# Reading a minibinder's interface with the ribonuclease P protein, mutation by mutation

The target is the protein component of ribonuclease P, or possibly one domain of it: MRRSLTKSERLGKLSDIKRTFASGKRFSAPGAKLVFKTNELEYSRFMVTLVRNYGNSIQRNRAKRIGKEVFRLNKHRIKPGFDIVMVFFPNEDNYLPRETQMLKLLKKAGLYSSGGTQD

The starting design is a 73-residue minibinder: QRPPITEEEFDASMDLMSAFVAAMRAAGISEDELDFEFDPNYTVAEMRRAMREFLDRNPQYREALAGFFEDEQ

This is the structural model for those sequences.
Amino acid sequence: MRRSLTKSERLGKLSDIKRTFASGKRFSAPGAKLVFKTNELEYSRFMVTLVRNYGNSIQRNRAKRIGKEVFRLNKHRIKPGFDIVMVFFPNEDNYLPRETQMLKLLKKAGLYSSGGTQD
Amino acid sequence: QRPPITEEEFDASMDLMSAFVAAMRAAGISEDELDFEFDPNYTVAEMRRAMREFLDRNPQYREALAGFFEDEQ
Repeated sequence: MRRSLTKSERLGKLSDIKRTFASGKRFSAPGAKLVFKTNELEYSRFMVTLVRNYGNSIQRNRAKRIGKEVFRLNKHRIKPGFDIVMVFFPNEDNYLPRETQMLKLLKKAGLYSSGGTQD
Repeated sequence: QRPPITEEEFDASMDLMSAFVAAMRAAGISEDELDFEFDPNYTVAEMRRAMREFLDRNPQYREALAGFFEDEQ
């Protein structure tokens, strides 16, 4: 069983990203914003993007890896059928703080469940 | 130099894009017609410039969207 994001689960086409930002819903928390839109697939797609001047290349690569890892480890609890963009602003780039931040946003958006229907 | 985009500037530029897309939709123009690259670092000024350049490349939409810039969204 794969636990990584497949290539198809990564949101990468410019046109899909553009549509998500253009007409998607947006939620905010300090240091991050979530933008998302329904897609026509049976699964959700995900990307992390960083604002300009986020940091050096090492910091940027770390932030992207952390965001992807949070989605990878939680994808079974994320509602399918959405294109999802996480926008990171400079903040703490450690797994647990970023996971807490991202899951809070996903819960606010109604995209996250704790492994089952809760009503 | 160029300042980093703030969370507030990001929200303002995205609100502007959303308003432009809403105007396009009201005019019957698909958002798929947008031909500029999206950049999450666009300031309001950069987003507005991209929209003007879009209309320069697509003059057929200029009348339908002409009012968008008159109100200084």

The site on the target includes a helix carrying Lys18, Arg19, Phe21 and Ala22, strands carrying Arg26, Lys33, Val35, Thr49 and Val87, and loops carrying Gly24, Gly31, Val51, Arg52, Asn53 and Phe89. It mixes positive charges with hydrophobic surface.

Every structure and outcome here is computed, and none has been measured. Each candidate is made from the best design so far and compared with it, and all mutations are in the binder.

Candidate 1. Problem: What do Arg2Gln and Phe10Tyr do together? Solution: The prediction is essentially unchanged, and neither is kept. In the binder's opening loop, Arg2 lies against target Arg52, a pairing of like charges, while Gln2 only grazes target Asn53. On the first helix, Tyr10 keeps the old ring's packing against target Lys33, Val87 and Phe89 and also reaches Val51. Removing a repulsion and extending a ring sound useful, but together they bring no clear gain.

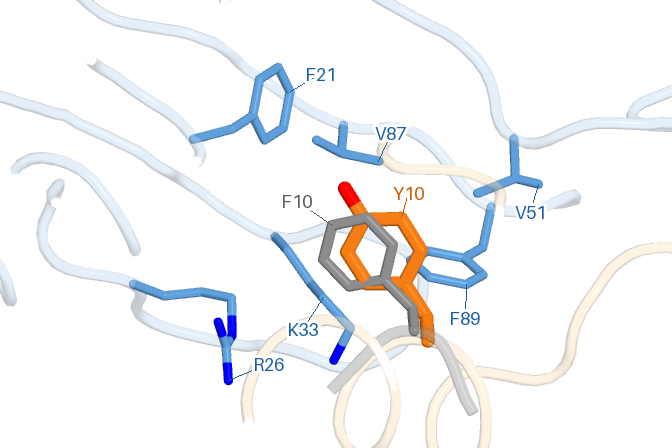
Phe10Tyr near target Lys33, Val51, Val87 and Phe89, with the old side chain gray, the new one orange and target residues blue. Throughout, dashed lines are the polar contacts of just the one model drawn; a bond that most other predictions lack is treated as absent in the text.

Candidate 2. Problem: How does Leu34Arg fare in the binder's second helix? Solution: It comes out about level in the prediction, so Leu34 stays. The leucine hydrogen-bonds to target Lys18 through its backbone, whereas the arginine makes no lasting contact. Other contacts come and go, including a new salt bridge from binder Glu46 to target Arg52, and the changes may simply cancel.

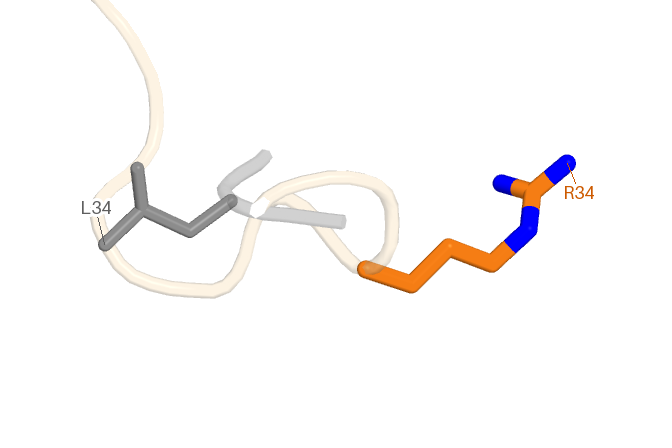
Leu34Arg, with the old binder laid onto the new pose and no target residue close enough to draw.

Candidate 3. Problem: What follows from Met14Asp in the first helix? Solution: The candidate underperforms in silico and is set aside. Met14 packs against target Phe21 and Arg26, and with aspartate the binder cannot be placed reliably. An acid near an arginine might look attractive, but this short, charged side chain is probably a poor cover for the phenylalanine ring.

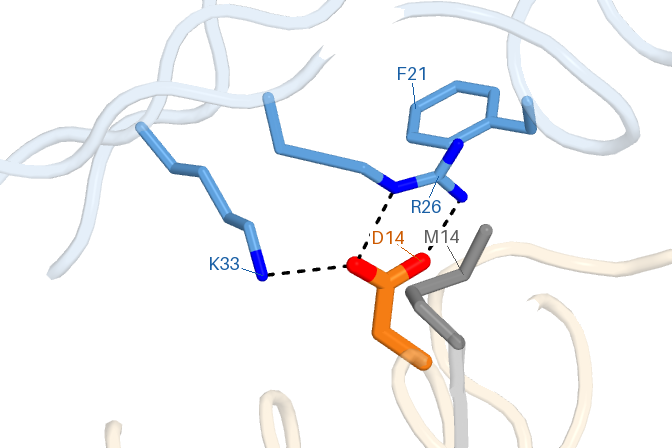
Met14Asp beside target Phe21, Arg26 and Lys33.

Candidate 4. Problem: What is the effect of Thr6Val with Glu7Phe, where the first helix begins? Solution: The pair is strongly disfavored by the calculation and dropped. Thr6 merely brushes target Phe89. Glu7 does much more: it forms a salt bridge with target Lys33, hydrogen-bonds to the backbone of Gly31 and packs against Lys33 and Phe89. A phenylalanine side chain can supply neither polar interaction, which is a likely cause, although the variant has no trustworthy pose and Val6 may contribute.

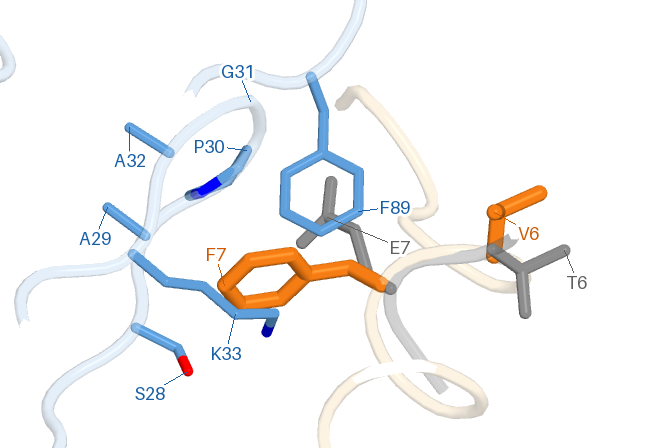
Glu7Phe and Thr6Val laid onto the earlier design's pose, near target Gly31, Lys33 and Phe89.

Candidate 5. Problem: How do Thr6Ser, Phe36Arg and Pro40His fare as a set? Solution: This candidate comes out ahead in the prediction, and all three are carried forward. Binder position 6 still only skims target Phe89, and position 36 only skims target Lys18. The visible change is in the loop after the second helix. Pro40 had no stable contact, but His40 packs against target Phe21 and Thr49 and hydrogen-bonds to Thr49, while binder Phe38 leaves Phe21. A ring with polar nitrogens suits that mixed patch, though its share of the gain is not isolated.

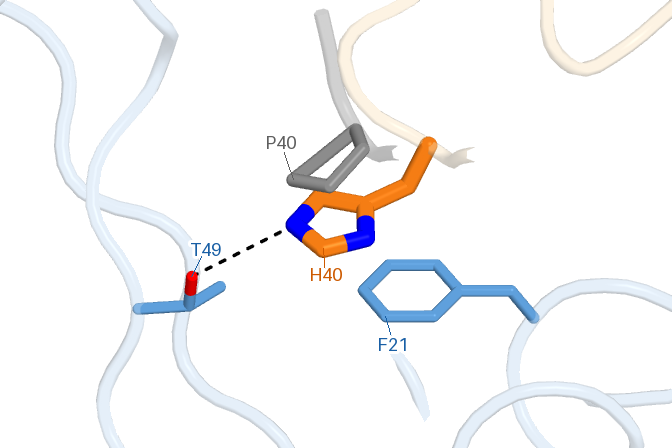
Pro40His beside target Phe21 and Thr49.

Candidate 6. Problem: What happens with Arg2Pro and Ser18Gln? Solution: The binder is predicted to bind more tightly, and this becomes the best design so far. Pro2 removes the positive charge near target Arg52 and lightly touches Asn53. On the first helix, Ser18 hardly reached target Phe21 and Ala22. The longer Gln18 packs on Ala22 and hydrogen-bonds to the backbone of Phe21 and Gly24. An amide is a natural partner for exposed backbone at the end of a target helix, but either mutation could be helping.

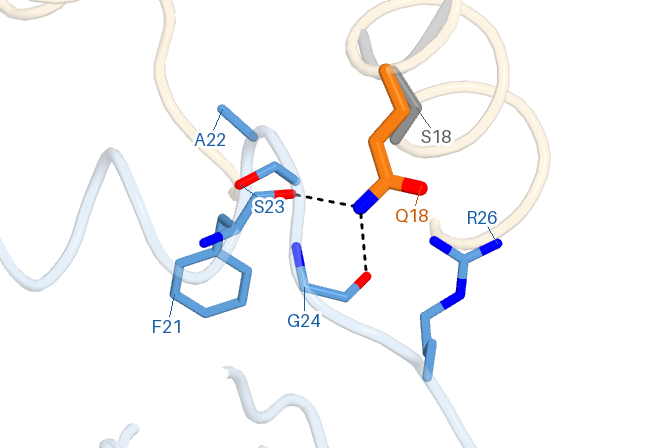
Ser18Gln with target Phe21, Ala22, Ser23 and Gly24.

Candidate 7. Problem: Where do Pro3Arg and Asp11Gly take the design? Solution: It falls far behind in the prediction, with no dependable placement, and both are discarded. Pro3 had only a glancing contact with target Asn53, but Asp11 formed salt bridges with target Arg26 and Lys33. Glycine gives those up and tends to loosen a helix, while Arg3 adds positive charge near an already basic surface. Both are plausible liabilities.

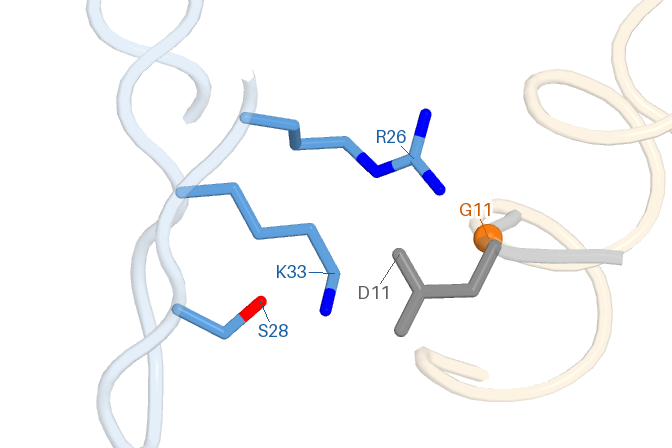
Asp11Gly laid onto the earlier design's pose, facing target Arg26, Ser28 and Lys33.

Candidate 8. Problem: What does Ile5Leu do in the opening loop? Solution: It is favored by the calculation and joins the best design so far. Ile5 made only faint contact with target Arg52 and Phe89, whereas Leu5 forms a backbone-to-backbone hydrogen bond with Arg52. The backbones of binder Pro3 and Asn41 also gain hydrogen bonds, to target Asn53 and Arg52 respectively, and binder Pro2 settles against Asn53. Leucine branches farther from the main chain than isoleucine, which may let the two loops lie closer together.

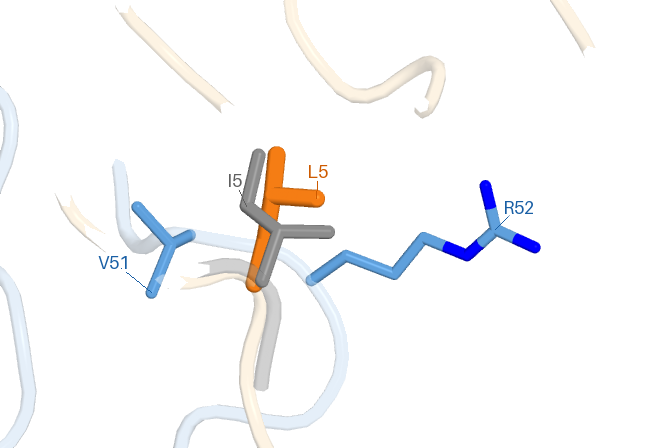
Ile5Leu next to target Val51 and Arg52.

Candidate 9. Problem: How does the first helix respond to Glu7Lys and Met17Arg? Solution: Predicted binding is much weaker, and neither is retained. Lys7 puts a positive charge where glutamate paired with target Lys33. Arg17 puts another where methionine lay against target Phe21. Repulsion and lost hydrophobic packing are reasonable suspects, but the modelled complex is too uncertain to separate them.

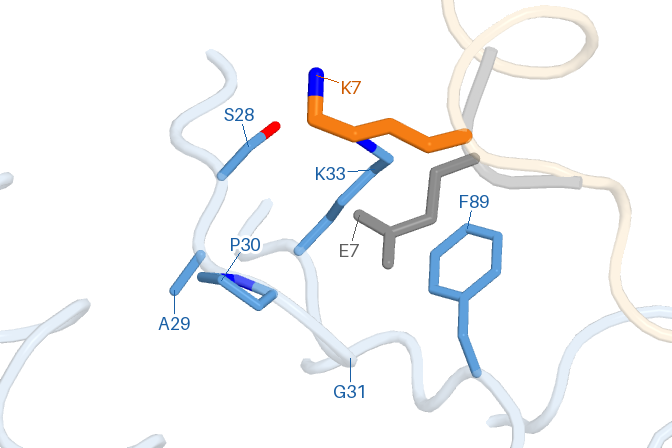
Glu7Lys laid onto the earlier design's pose, near target Gly31, Lys33 and Phe89.

Candidate 10. Problem: What comes of Pro2His with Glu31Gln? Solution: The calculation disfavors them by a wide margin and finds no convincing pose, so both are left out. Pro2 packed against target Asn53, and Glu31, in the second helix, only just reached target Arg19. Losing proline's rigidity or a negative charge could matter, but such modest contacts do not explain so large a drop.

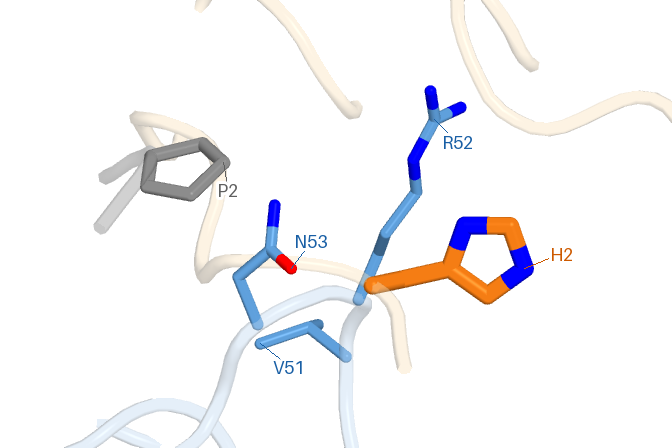
Pro2His laid onto the earlier design's pose, beside target Val51, Arg52 and Asn53.

Candidate 11. Problem: How does Met47Gln in the third helix compare? Solution: The two designs are about even in silico, and Met47 remains. Neither side chain holds a contact with the target, which probably explains why the swap matters so little. Binder Leu5 picks up packing against target Val51 without a clear benefit.

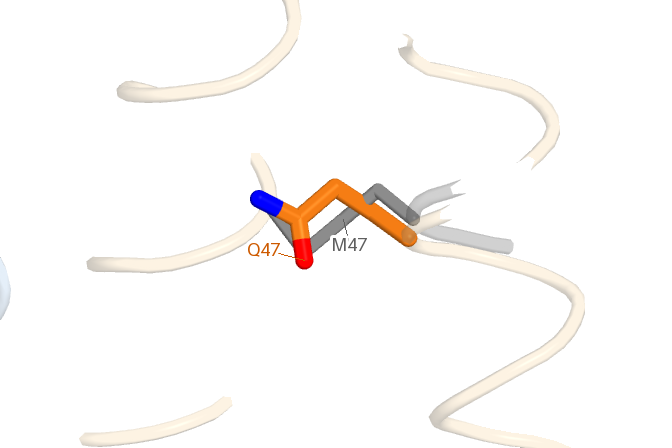
Met47Gln, with no target residue near enough to be drawn.

Candidate 12. Problem: What is the result of Pro2Leu, Gln18Ser and Asn41Gly? Solution: The trio is predicted to bind more weakly and is not adopted. Leu2 has only a light touch on target Asn53, where proline packed. Ser18 hydrogen-bonds to the backbone of target Ala22 but lacks glutamine's bonds to Phe21 and Gly24. In the loop, Gly41 keeps its own backbone bond to target Arg52, yet loses asparagine's side-chain bond to that residue and its packing on Val51 and Arg52. All three contacts thin out, so the cost may be shared.

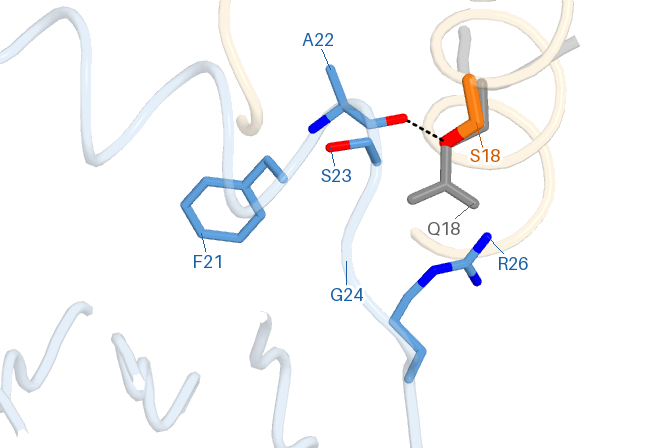
Gln18Ser with target Phe21, Ala22, Ser23 and Gly24.

Candidate 13. Problem: What do Glu7Asn, Arg25Glu and Glu31Asp add up to? Solution: They underperform badly in silico, and none is kept. Asn7 still packs against target Lys33 and Phe89 and hydrogen-bonds to Lys33, but the salt bridge and the bond to the Gly31 backbone are gone. Binder position 25 loses a marginal contact with target Ser23, while Asp31 gains a salt bridge to target Arg19. That gain does not rescue the candidate, suggesting that glutamate's charge and reach at position 7 matter more.

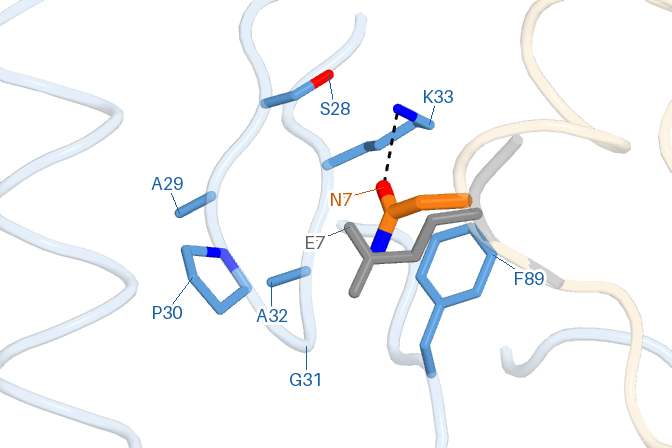
Glu7Asn among target Gly31, Lys33 and Phe89.

Candidate 14. Problem: How does Met14Asp fare in the current best design so far? Solution: It is heavily disfavored by the calculation, and Met14 stays. Methionine's packing against target Phe21 and Arg26 again gives way to an unresolved complex. The mutations adopted since candidate 3 evidently do not make aspartate suitable here.

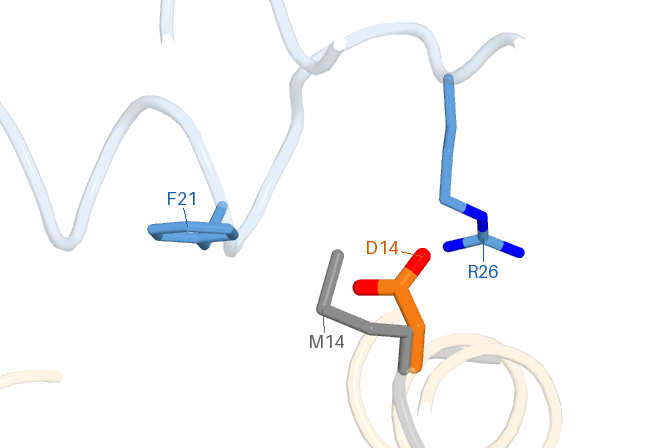
Met14Asp laid onto the earlier design's pose, by target Phe21 and Arg26.

Candidate 15. Problem: What about Met14His? Solution: Histidine outperforms methionine in silico and is carried forward. His14 preserves the packing against target Phe21 and Arg26, extends it to Val35, and adds hydrogen bonds to Arg26 and the Phe21 backbone. Binder Asp11 now packs on target Arg26 as well. The position appears to reward polarity when it comes with enough surface to pack, a combination that histidine's ring offers and aspartate lacks.

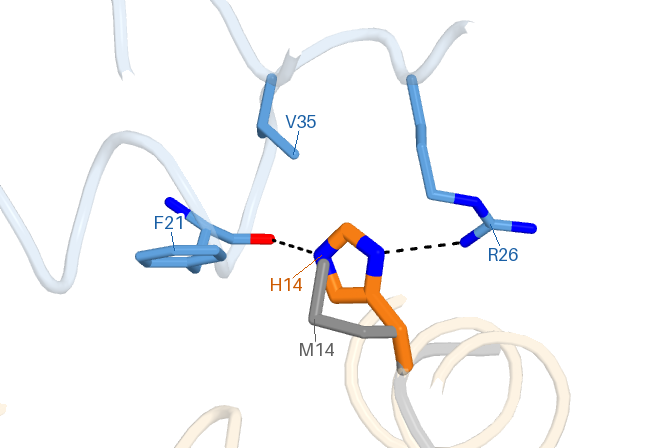
Met14His against target Phe21, Arg26 and Val35.

Candidate 16. Problem: What do His14Asp and Met17Phe do in combination? Solution: The candidate trails far behind in the prediction, and both mutations are dropped. Asp14 removes the ring that fitted among target Phe21, Arg26 and Val35, and Phe17 replaces a methionine resting on that same Phe21. No credible pose emerges. Aspartate has been unfavorable here before, but this pair cannot show what Phe17 contributes.

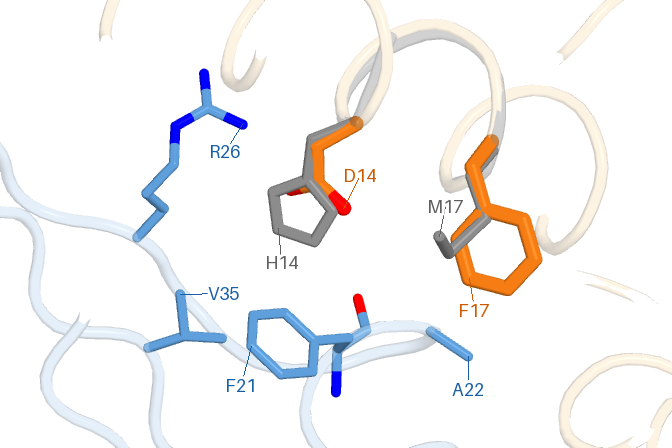
His14Asp and Met17Phe laid onto the earlier design's pose, near target Phe21, Ala22, Arg26 and Val35.

Candidate 17. Problem: What does Met17Phe do alone? Solution: It is predicted to bind far more weakly, so Met17 is retained. Methionine packs against target Phe21, while the phenylalanine variant cannot be positioned with any certainty. A flexible chain may fit beside the target's ring where a rigid, bulky one cannot, so being hydrophobic does not seem to be enough.

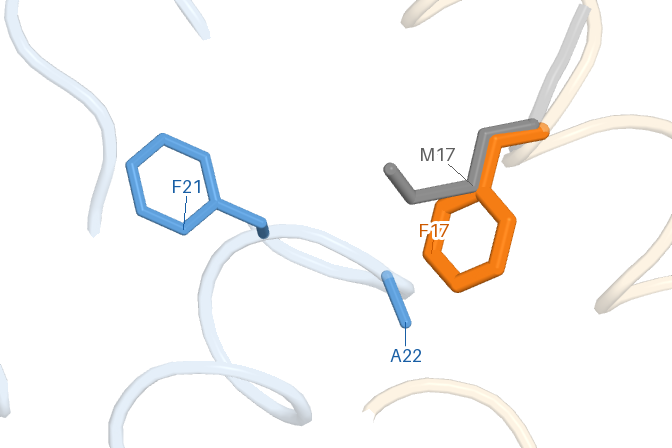
Met17Phe laid onto the earlier design's pose, beside target Phe21 and Ala22.

The best design overall is candidate 15: QPPPLSEEEFDASHDLMQAFVAAMRAAGISEDELDREFDHNYTVAEMRRAMREFLDRNPQYREALAGFFEDEQ

It carries Arg2Pro, Ile5Leu, Thr6Ser, Met14His, Ser18Gln, Phe36Arg and Pro40His. It comes out far ahead of the starting design in the prediction, and its interface is modelled with confidence.

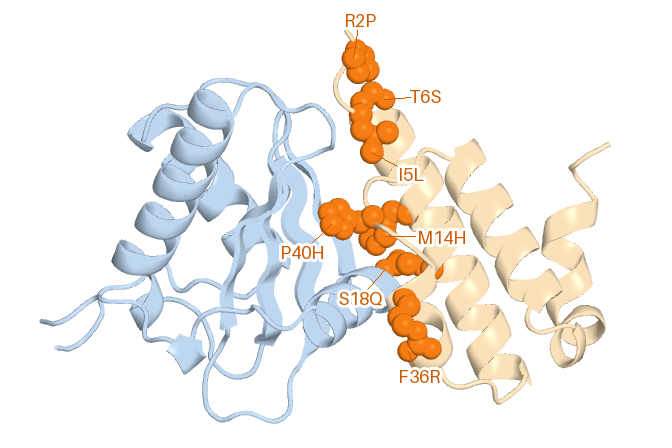
The whole final complex, with the target pale blue, the binder pale orange and side chains that differ from the start as orange spheres.

So what does this target want from a binder? The predictions favor a first helix that presents acids to the target's basic strands: Glu7 to target Lys33, Asp11 to Arg26 and Lys33, and Asp15 to Arg26. Between and beside them, binder Phe10 covers target Val87 and Phe89. Around target Phe21, the favored arrangement is a ring that both packs and hydrogen-bonds at binder position 14, a flexible methionine at 17, a long amide at 18 and a histidine at 40. Along the target's loop from Val51 to Asn53, the predictions favor close backbone pairing, supported by binder Pro2, Leu5 and Asn41. Binder Asp32 and Glu46 add salt bridges to target Arg19 and Arg52.

The clearest things to avoid, as judged by single mutations, are aspartate at binder position 14 and phenylalanine at 17. The predictions also disfavor every candidate that replaces Glu7, Asp11 or Pro2, though those changes always came with others.